Binding a Sulfuricurvum thioredoxin family protein with an antibody Fv

A surface that mixes exposed hydrophobic side chains with backbone amides and charged groups poses a double problem: a binder must cover the greasy parts while replacing the hydrogen bonds that the polar parts make with water. Here that surface belongs to a thioredoxin family protein from Sulfuricurvum sp., and the binder is an antibody Fv. All structures and binding effects described are computed, and none is measured.

Target sequence: MFKYFVGLVCGVSLFAANIEVTSYDNVKKAIKNSSKYSVVVLGNDPCPFCKITMESVKKLDQKYNEKAQFFYINLDFNEEARSDYSVFATPNVLFFSADGKLLEQKIGGLNEIGFAKKIDSFGSK

Starting design: VH: QVQLQQSGAELVKPGASVKISCKASGVTFTDYIYNWVKQRPGKGLEWIGQINPRYDKTNYNGKFKGKATLTADKSSSTAYMQLSSLSSEDSAVYFCARNLWKGSPHGMAYWGQGTSVTVSS VL: DIQMTQTTSSLSASLGDRVTISCRASQDIDDNLNWYQQKPDGTVKLLIYYASRLQSGVPSRFSGSGSGTDYSLTISNLEQEDIATYFCQQDYNGKGTFGGGTKLEIK

This is the structural model for those sequences.
């Protein structure tokens, strides 16, 4: 009975990409220990655009979990991250290669199409 | 009530500098990002840059690097813009505007009344 | 740099009309698009942020739509106070670029 998952208002997908709310220290460990790309959303509270950005990740097709791992860091509790990336405004989105190199830091959020385009592009060059 | 009160009109000579102010009230000044916007007579809006007073950091439109300098005084809750080496092209109304949410890069929700700068020939 | 184009610089409509103002970005801006109203006295007001989200205190006859490179502002049931110039602005790359504006007049 798919109606038990029908909370998916605009789609029939039963699964979507996961984003882990965690600490900067955990993200650093996860990036070091992974063979995937990493997508890190830097936000705070209150932050409506951070919520929109997190919702956009959750709308991504589950297949993107195979290529990338997704994290959210609340900068109110992770000052080192705010300092390390010179965060001017929230959200910021960081994109890391599989070997932990920062590929891009975007000021502001992305929608699901924007996330998909970024992730799709990383293997082509 | 959030209010941005700008300094009065300026009449200045070519080659001089001018500093205009934007005093914020009804808000914790350091919680928000402040922008400056240029409008020449009969023309559109042109974004100059922004300052985050909390971190004393600026972000400029490249066209205005060297022309505009943005600063803030936390103790007076006032943002400033200095325009240097003035020419007739700098004659405009200049607005300050505060972004919508704390720390957010999106949307200029609250606008000052504008400051007219006239560079006399 | 991202260029923002409002191809209609001036537009005339009647009270009660439905009006649509277009804005195009030179690249995909991922809904990072705001709409502003500038009244004839020079006062400026945010109407729409993040392409479609209505700012607090803005009448519901204003709406925003679009995605990617193409965005629109719609004013339903046009009123006298809607005489203004309307600007789009992208903030995708942190630079806040405005479109050229569309001046709306009521016949």
């Amino acid at each position: 009975m798919f109606k038990y998952f029908v909370g998916l208002v605009c789609g029939v997908s039963l699964f979507a990409a996961n984003i882990e709310v965690t600490s900067y220290d955990n993200v650093k460990k996860a990036i070091k220990n992974s063979s995937k790309y990493s997508v890190v959303v830097l936000g705070n509270d209150p932050c409506p655009f951070c919520k929109i950005t997190m919702e956009s990740v959750k709308k991504l097709d589950q297949k993107y979990n195979e290529k990338a791992q997704f994290f959210y860091i609340n900068l109110d509790f992770n000052e080192e991250a705010r300092s390390d990336y010179s965060v001017f405004a929230t959200p910021n989105v960081l994109f890391f290669s599989a070997d932990g190199k920062l590929l891009e830091q975007k000021i502001g959020g992305l929608n699901e199409i924007g996330f998909a385009k970024k992730i799709d592009s990383f293997g082509s060059k | 009530q959030v209010q941005l009160q700008q300094s009065g009109a300026e009449l200045v000579k070519p080659g001089a500098s001018v500093k205009i102010s934007c005093k914020a009230s009804g808000v914790t000044f350091t919680d928000y990002i402040y922008n400056w916007v240029k409008q020449r007579p009969g023309k559109g809006l042109e974004w100059i840059g922004q300052i985050n007073p909390r971190y004393d950091k600026t972000n400029y439109n490249g066209k205005f690097k060297g022309k505009a300098t943005l600063t803030a005084d936390k103790s007076s809750s006032t943002a400033y813009m200095q325009l240097s080496s003035l020419s007739s092209e700098d004659s405009a109304v200049y607005f300050c505007a505060r972004n919508l949410w704390k720390g957010s890069p999106h949307g200029m929700a609250y606008w000052g009344q504008g400051t007219s700068v006239t560079v006399s020939s | 740099d991202i260029q923002m184009t409002q191809t209609t610089s001036s537009l005339s409509a009647s009270l009660g009309d439905r009006v649509t103002i277009s804005c195009r970005a030179s690249q995909d801006i991922d809904d990072n698009l705001n709409w502003y109203q500038q009244k004839p006295d020079g006062t400026v007001k945010l109407l729409i942020y993040y392409a479609s989200r209505l700012q607090s205190g803005v009448p519901s006859r204003f709406s925003g739509s679009g995605s990617g490179t193409d965005y629109s502002l719609t004013i339903s049931n046009l009123e006298q106070e809607d005489i203004a110039t309307y600007f789009c602005q992208q903030d995708y790359n942190g630079k806040g670029t405005f479109g050229g504006g569309t001046k709306l007049e009521i016949k």

Numbering is sequential along each chain. Binder residues carry VH or VL, and residues without a chain label belong to the target. At the start, VH surrounds F88 and reaches P48, F49 and T90, while VL meets F49, I52 and the stretch from K106 to K117. Each variant is made from, and compared with, the reference, meaning the best design so far.

1. Problem: What does VL N32Q do in CDR-L1? Solution: The variant is predicted to bind more tightly and becomes the reference. The asparagine only grazes target K106 and G109, whereas the glutamine hydrogen bonds to K106 and the G109 backbone. One extra methylene probably brings the amide within reach of both.

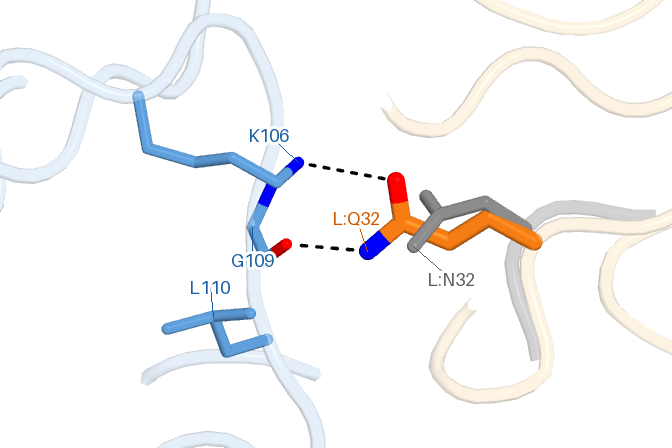
VL N32Q near target K106, G109 and L110, with the old side chain gray, the new one orange and target residues blue. Dashes in these pictures mark polar contacts in a single prediction; the text follows the consensus of the predictions, so the two can differ.

2. Problem: How do VH G103Y and VL D31Y, Y50S and Y92N fare together? Solution: Predicted affinity is lower, so the reference stands. The new tyrosines add contacts, VH Y103 with N44 and P46, and VL Y31 with G109 and L110. However, VL S50 gives up the ring's packing against F49 and I52, VL N92 loses L110, and VL Q32 loses its bond to K106. The losses apparently outweigh the gains, though no single substitution can be blamed.

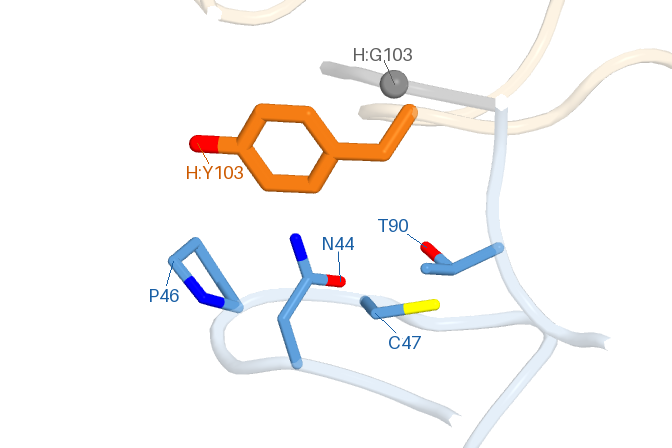
VH G103Y near target N44, P46, C47 and T90.

3. Problem: What follows from pairing VH K57L with VL Y50F? Solution: The pair is expected to help, and both are carried forward. VH L57 lies against F88 as the lysine did, and VL F50 keeps F49 and I52. Nearby, VL N93 gains contact with K106 and a hydrogen bond to the I107 backbone. Less polar side chains may suit these hydrophobic partners, but their contributions cannot be separated.

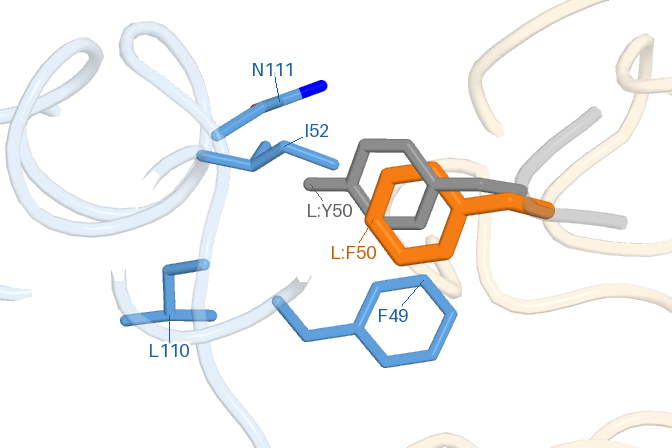
VL Y50F near target F49, I52, L110 and N111.

4. Problem: What is the effect of VH P105T in CDR-H3? Solution: It is predicted to weaken binding and is not kept. The proline rests against A89 and I107, while the threonine meets F88 instead. In this setting, the new contact seems not to repay the lost ones.

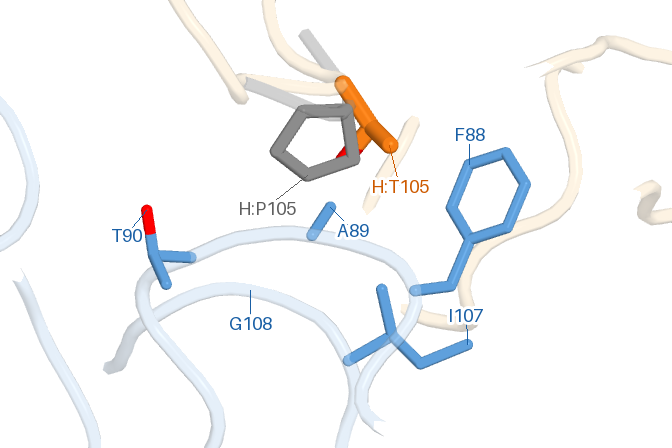
VH P105T near target F88, A89, T90 and I107.

5. Problem: How does VH N52H in CDR-H2 compare? Solution: This variant is predicted to bind more weakly and is set aside. Both side chains touch F88, but only asparagine hydrogen bonds to its backbone. That bond is the likely difference, since the bulkier imidazole places its polar atoms differently from an amide.

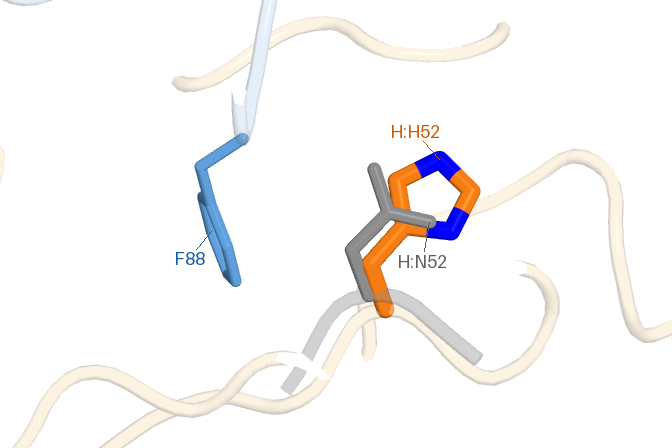
VH N52H beside target F88.

6. Problem: What happens with VH N59L, S104Y and P105I plus VL G94L? Solution: The set is predicted to be very damaging and is dropped. VH L59 keeps F88, VH Y104 engages F49 and the T90 backbone, VH I105 trades A89 for G108, and VL L94 presses against I107. Meanwhile VH H106 loses F49, VL D30 loses packing with N111, and VL Y92 loses L110. The added bulk may displace neighbours that already fit.

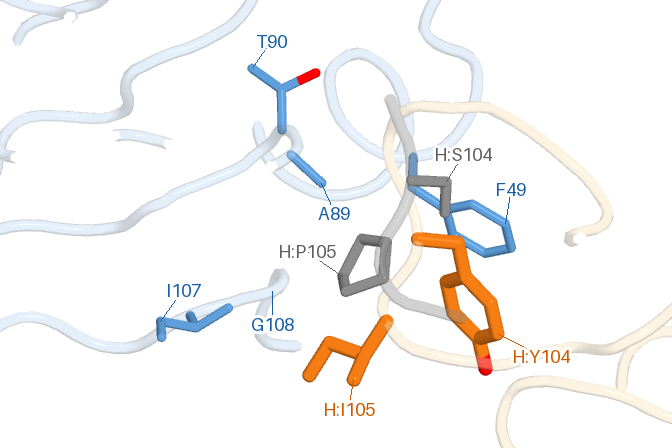
VH P105I and VH S104Y near target F49, A89, T90 and I107.

7. Problem: What does VH P105T do alongside the framework substitution VL Y49N? Solution: The combination is expected to hurt, leaving the reference unchanged. VH T105 only brushes A89, and VL N49 lacks the tyrosine's contact with target F49. VH S104 gains a hydrogen bond to the T90 backbone, but VL N93 lets go of K106 and I107. Either substitution could contribute.

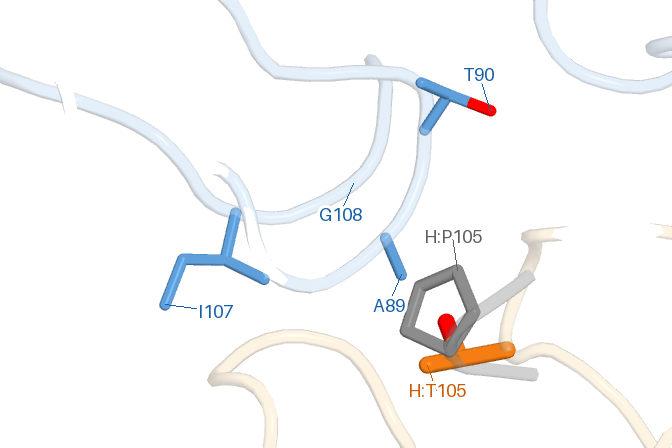
VH P105T near target A89, T90, I107 and G108.

8. Problem: How do VH S104G and VL Y49F, Y92F and G94I perform? Solution: Predicted affinity is much lower, and none is kept. VH G104 remains at the fringe of the interface, and VL F49 has no lasting target contact. VL I94 reaches I107, but VL F92 loses K106 and L110, and VL N93 loses K106 and I107. A side chain replacing VL G94 may push CDR-L3 off this target strand.

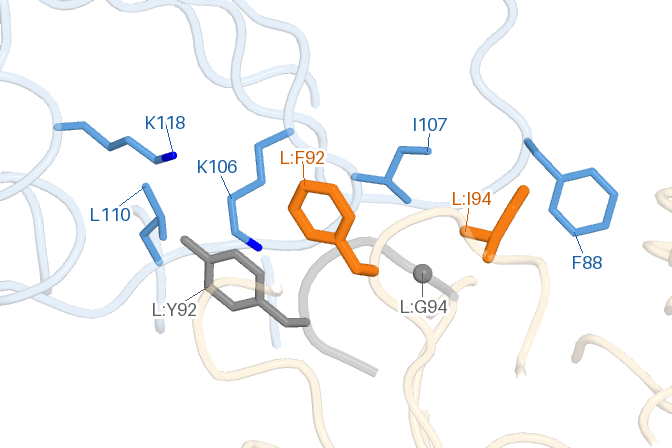
VL Y92F and VL G94I near target K106, I107 and L110.

9. Problem: What comes of VH T58M with VL N93F? Solution: They are predicted to weaken binding greatly and are discarded. VH position 58 is only marginally near F88 with either residue. VL F93 merely skims E104, K106 and I107, and its ring cannot replace the asparagine's hydrogen bond to the I107 backbone. That makes the VL substitution the likelier cause, although it is not tested alone.

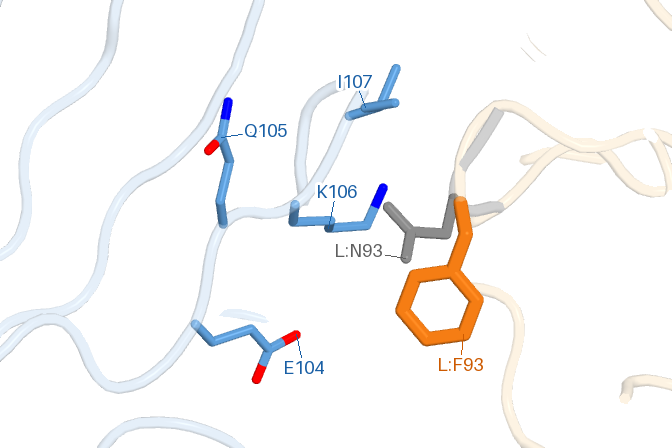
VL N93F near target E104, Q105, K106 and I107.

10. Problem: What does VH W101V change in CDR-H3? Solution: It is predicted to be tolerated, with about the same affinity, and the reference stays. Valine contacts P48 and F49 just as tryptophan does. This patch appears to accept hydrophobic cover without needing a large indole.

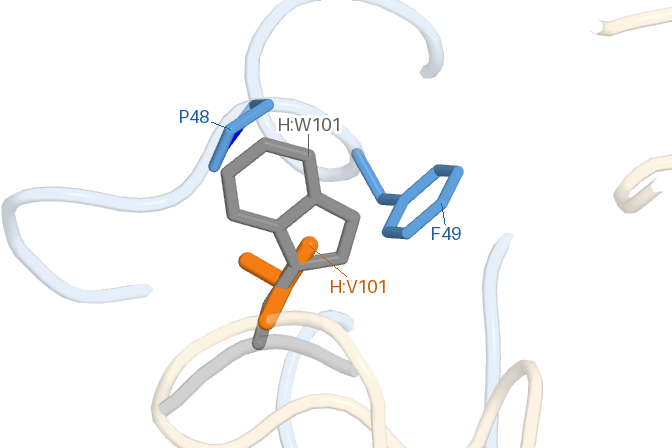
VH W101V beside target P48 and F49.

11. Problem: How does the binder respond to VL D30N and Y92F? Solution: The variant is predicted to bind more weakly, so neither is adopted. VL N30 preserves the contacts with L110 and N111, and VL F92 those with K106 and L110. The losses lie next door, where VL Q32 no longer bonds to K106 and VL N93 releases K106 and I107. The contacts do not reveal how these conservative changes disturb their neighbours.

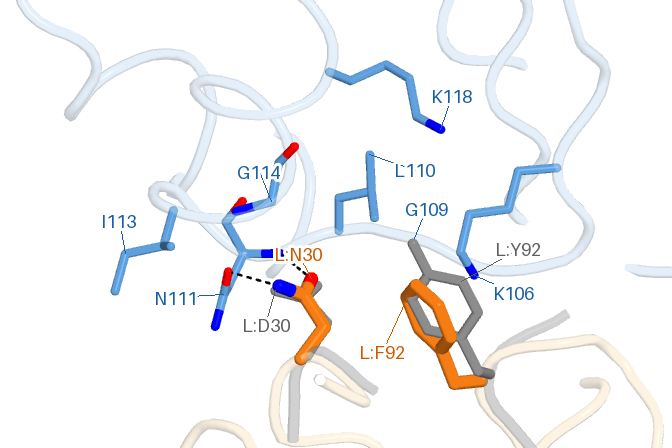
VL D30N and VL Y92F near target K106, L110 and N111.

12. Problem: What results from VH Y55F with VH G103L? Solution: Predicted affinity is essentially unchanged, and the reference is retained. VH F55 still lies against R82, and VH L103 keeps the backbone hydrogen bond with T90, although VL D30 loses L110. Neither preserved contact appears to depend on what changes, since one uses the ring and the other the main chain.

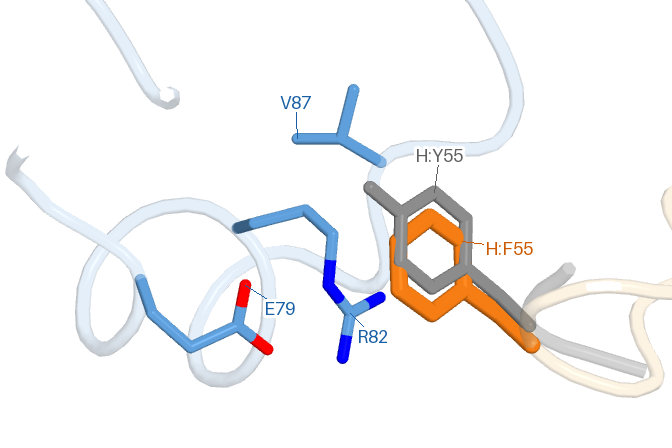
VH Y55F near target E79, R82 and V87.

13. Problem: Where do VH L57I and VL Y92S lead? Solution: The pair is expected to hurt badly and is not kept. VH I57 still meets F88, but VL S92 loses L110 and its firm hold on K106, including the hydrogen bond. VH K102 gains P46, while VH P105 loses I107, VL D30 loses packing with N111, and VL N93 loses K106. Removing the aromatic ring is the more plausible cause.

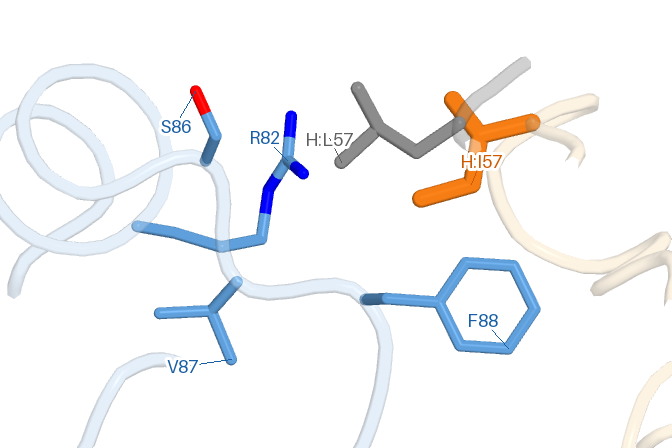
VH L57I near target R82, S86, V87 and F88.

14. Problem: How do VH W101F and P105T combine with VL F50Y and R53Y? Solution: Together they are predicted to be advantageous, and all enter the reference. VH F101 keeps P48 and F49, and the restored VL Y50 keeps F49 and I52. VL Y53 settles against I52, which the arginine only grazed. VH T105 gives up the proline's packing and VL D30 loses L110, but VH S104 bonds to the T90 backbone. Better cover of I52 may contribute, though nothing isolates it. Because VH P105T alone is predicted to hurt, it may be offset or rescued by its companions.

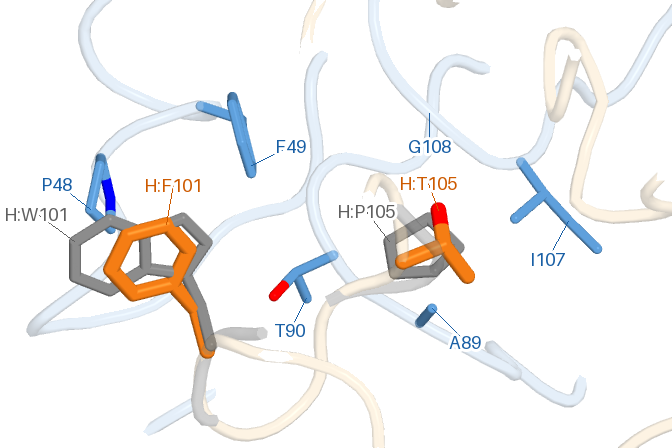
VH P105T and VH W101F near target P48, F49, A89 and T90.

15. Problem: What do VH T105S and VL Y49W, Y92H and G94N produce? Solution: The variant is predicted to bind far more weakly, and the reference holds. VH S105 makes only faint contacts, VL W49 keeps target F49, and VL N94 gains I107. VL H92 retains K106 but loses L110. The hydrogen bonds from VH S104 to T90 and from VL N93 to I107 also vanish, so poorer pairing with the target backbone may account for the drop.

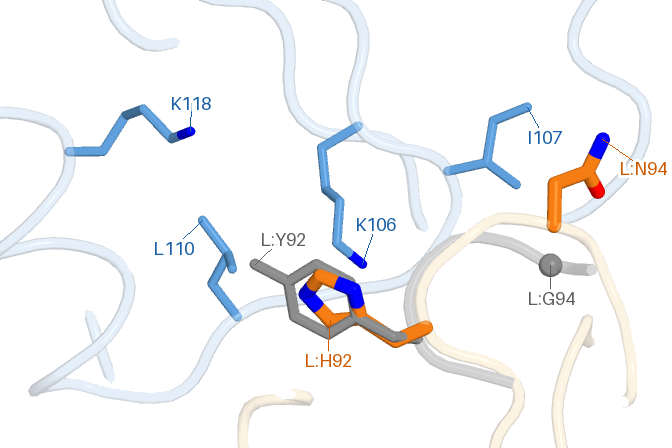
VL Y92H and VL G94N near target K106, I107 and L110.

16. Problem: What is the result of VH N52M, Y55N and H106M with VL N93E? Solution: These are predicted to weaken binding sharply, and none is carried forward. VH M52 and VL E93 lose the bonds to the F88 and I107 backbones, and VH N55 loses R82. Like charges approach each other, VL E93 near E104 and VH R54 near R82. VH M106 keeps F49 and VL Q32 gains it, but VH F101 and VL Y49 lose it, and VL Q32 no longer bonds to K106. Repulsion and lost contacts probably add up.

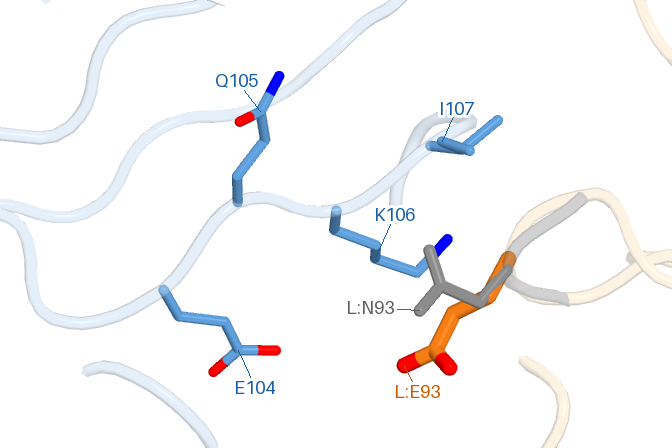
VL N93E near target E104, Q105, K106 and I107.

The best design overall is variant 14, which differs from the start by VH K57L, W101F and P105T and VL N32Q and R53Y. Its predicted affinity is much higher than the starting design's, and its interface is modelled with confidence.

Final design: VH: QVQLQQSGAELVKPGASVKISCKASGVTFTDYIYNWVKQRPGKGLEWIGQINPRYDLTNYNGKFKGKATLTADKSSSTAYMQLSSLSSEDSAVYFCARNLFKGSTHGMAYWGQGTSVTVSS VL: DIQMTQTTSSLSASLGDRVTISCRASQDIDDQLNWYQQKPDGTVKLLIYYASYLQSGVPSRFSGSGSGTDYSLTISNLEQEDIATYFCQQDYNGKGTFGGGTKLEIK

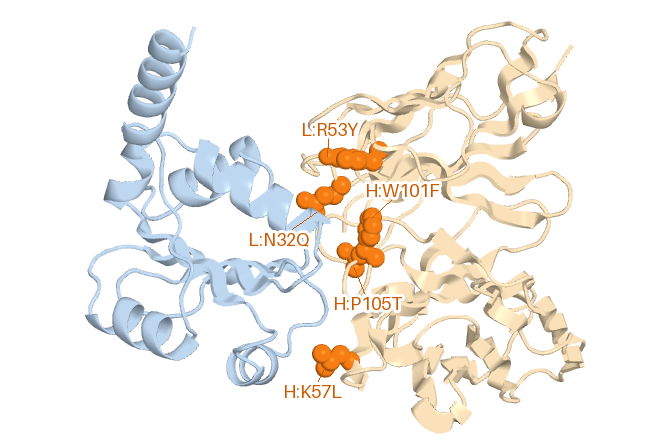
The final complex, with the target pale blue, the binder pale orange and side chains that differ from the start as orange spheres.

The predictions favor hydrophobic cover over two target patches. P48, F49 and I52 take a nonpolar residue at VH 101, where size is flexible, and aromatic rings at VL 49, 50 and 53. F88 takes VH I33 and L57 among its neighbours, while a ring at VH 55 lies against nearby R82.

They also favor well-placed polar groups along the target backbone: VH N52 for F88, VH S104 and the main chain of VH 103 for T90, VL Q32 for G109 and the K106 side chain, and VL N93 for I107. VL Y92 spans K106 and L110, VL D31 bonds to N111, and VL D28 pairs with K117.

The predictions disfavor giving up those asparagine hydrogen bonds or placing an acid near E104. Every variant that replaces VL Y92 or enlarges VL G94 is also predicted to bind more weakly, though neither change is tested alone. Added bulk looks unpromising wherever it costs the contacts of its neighbours.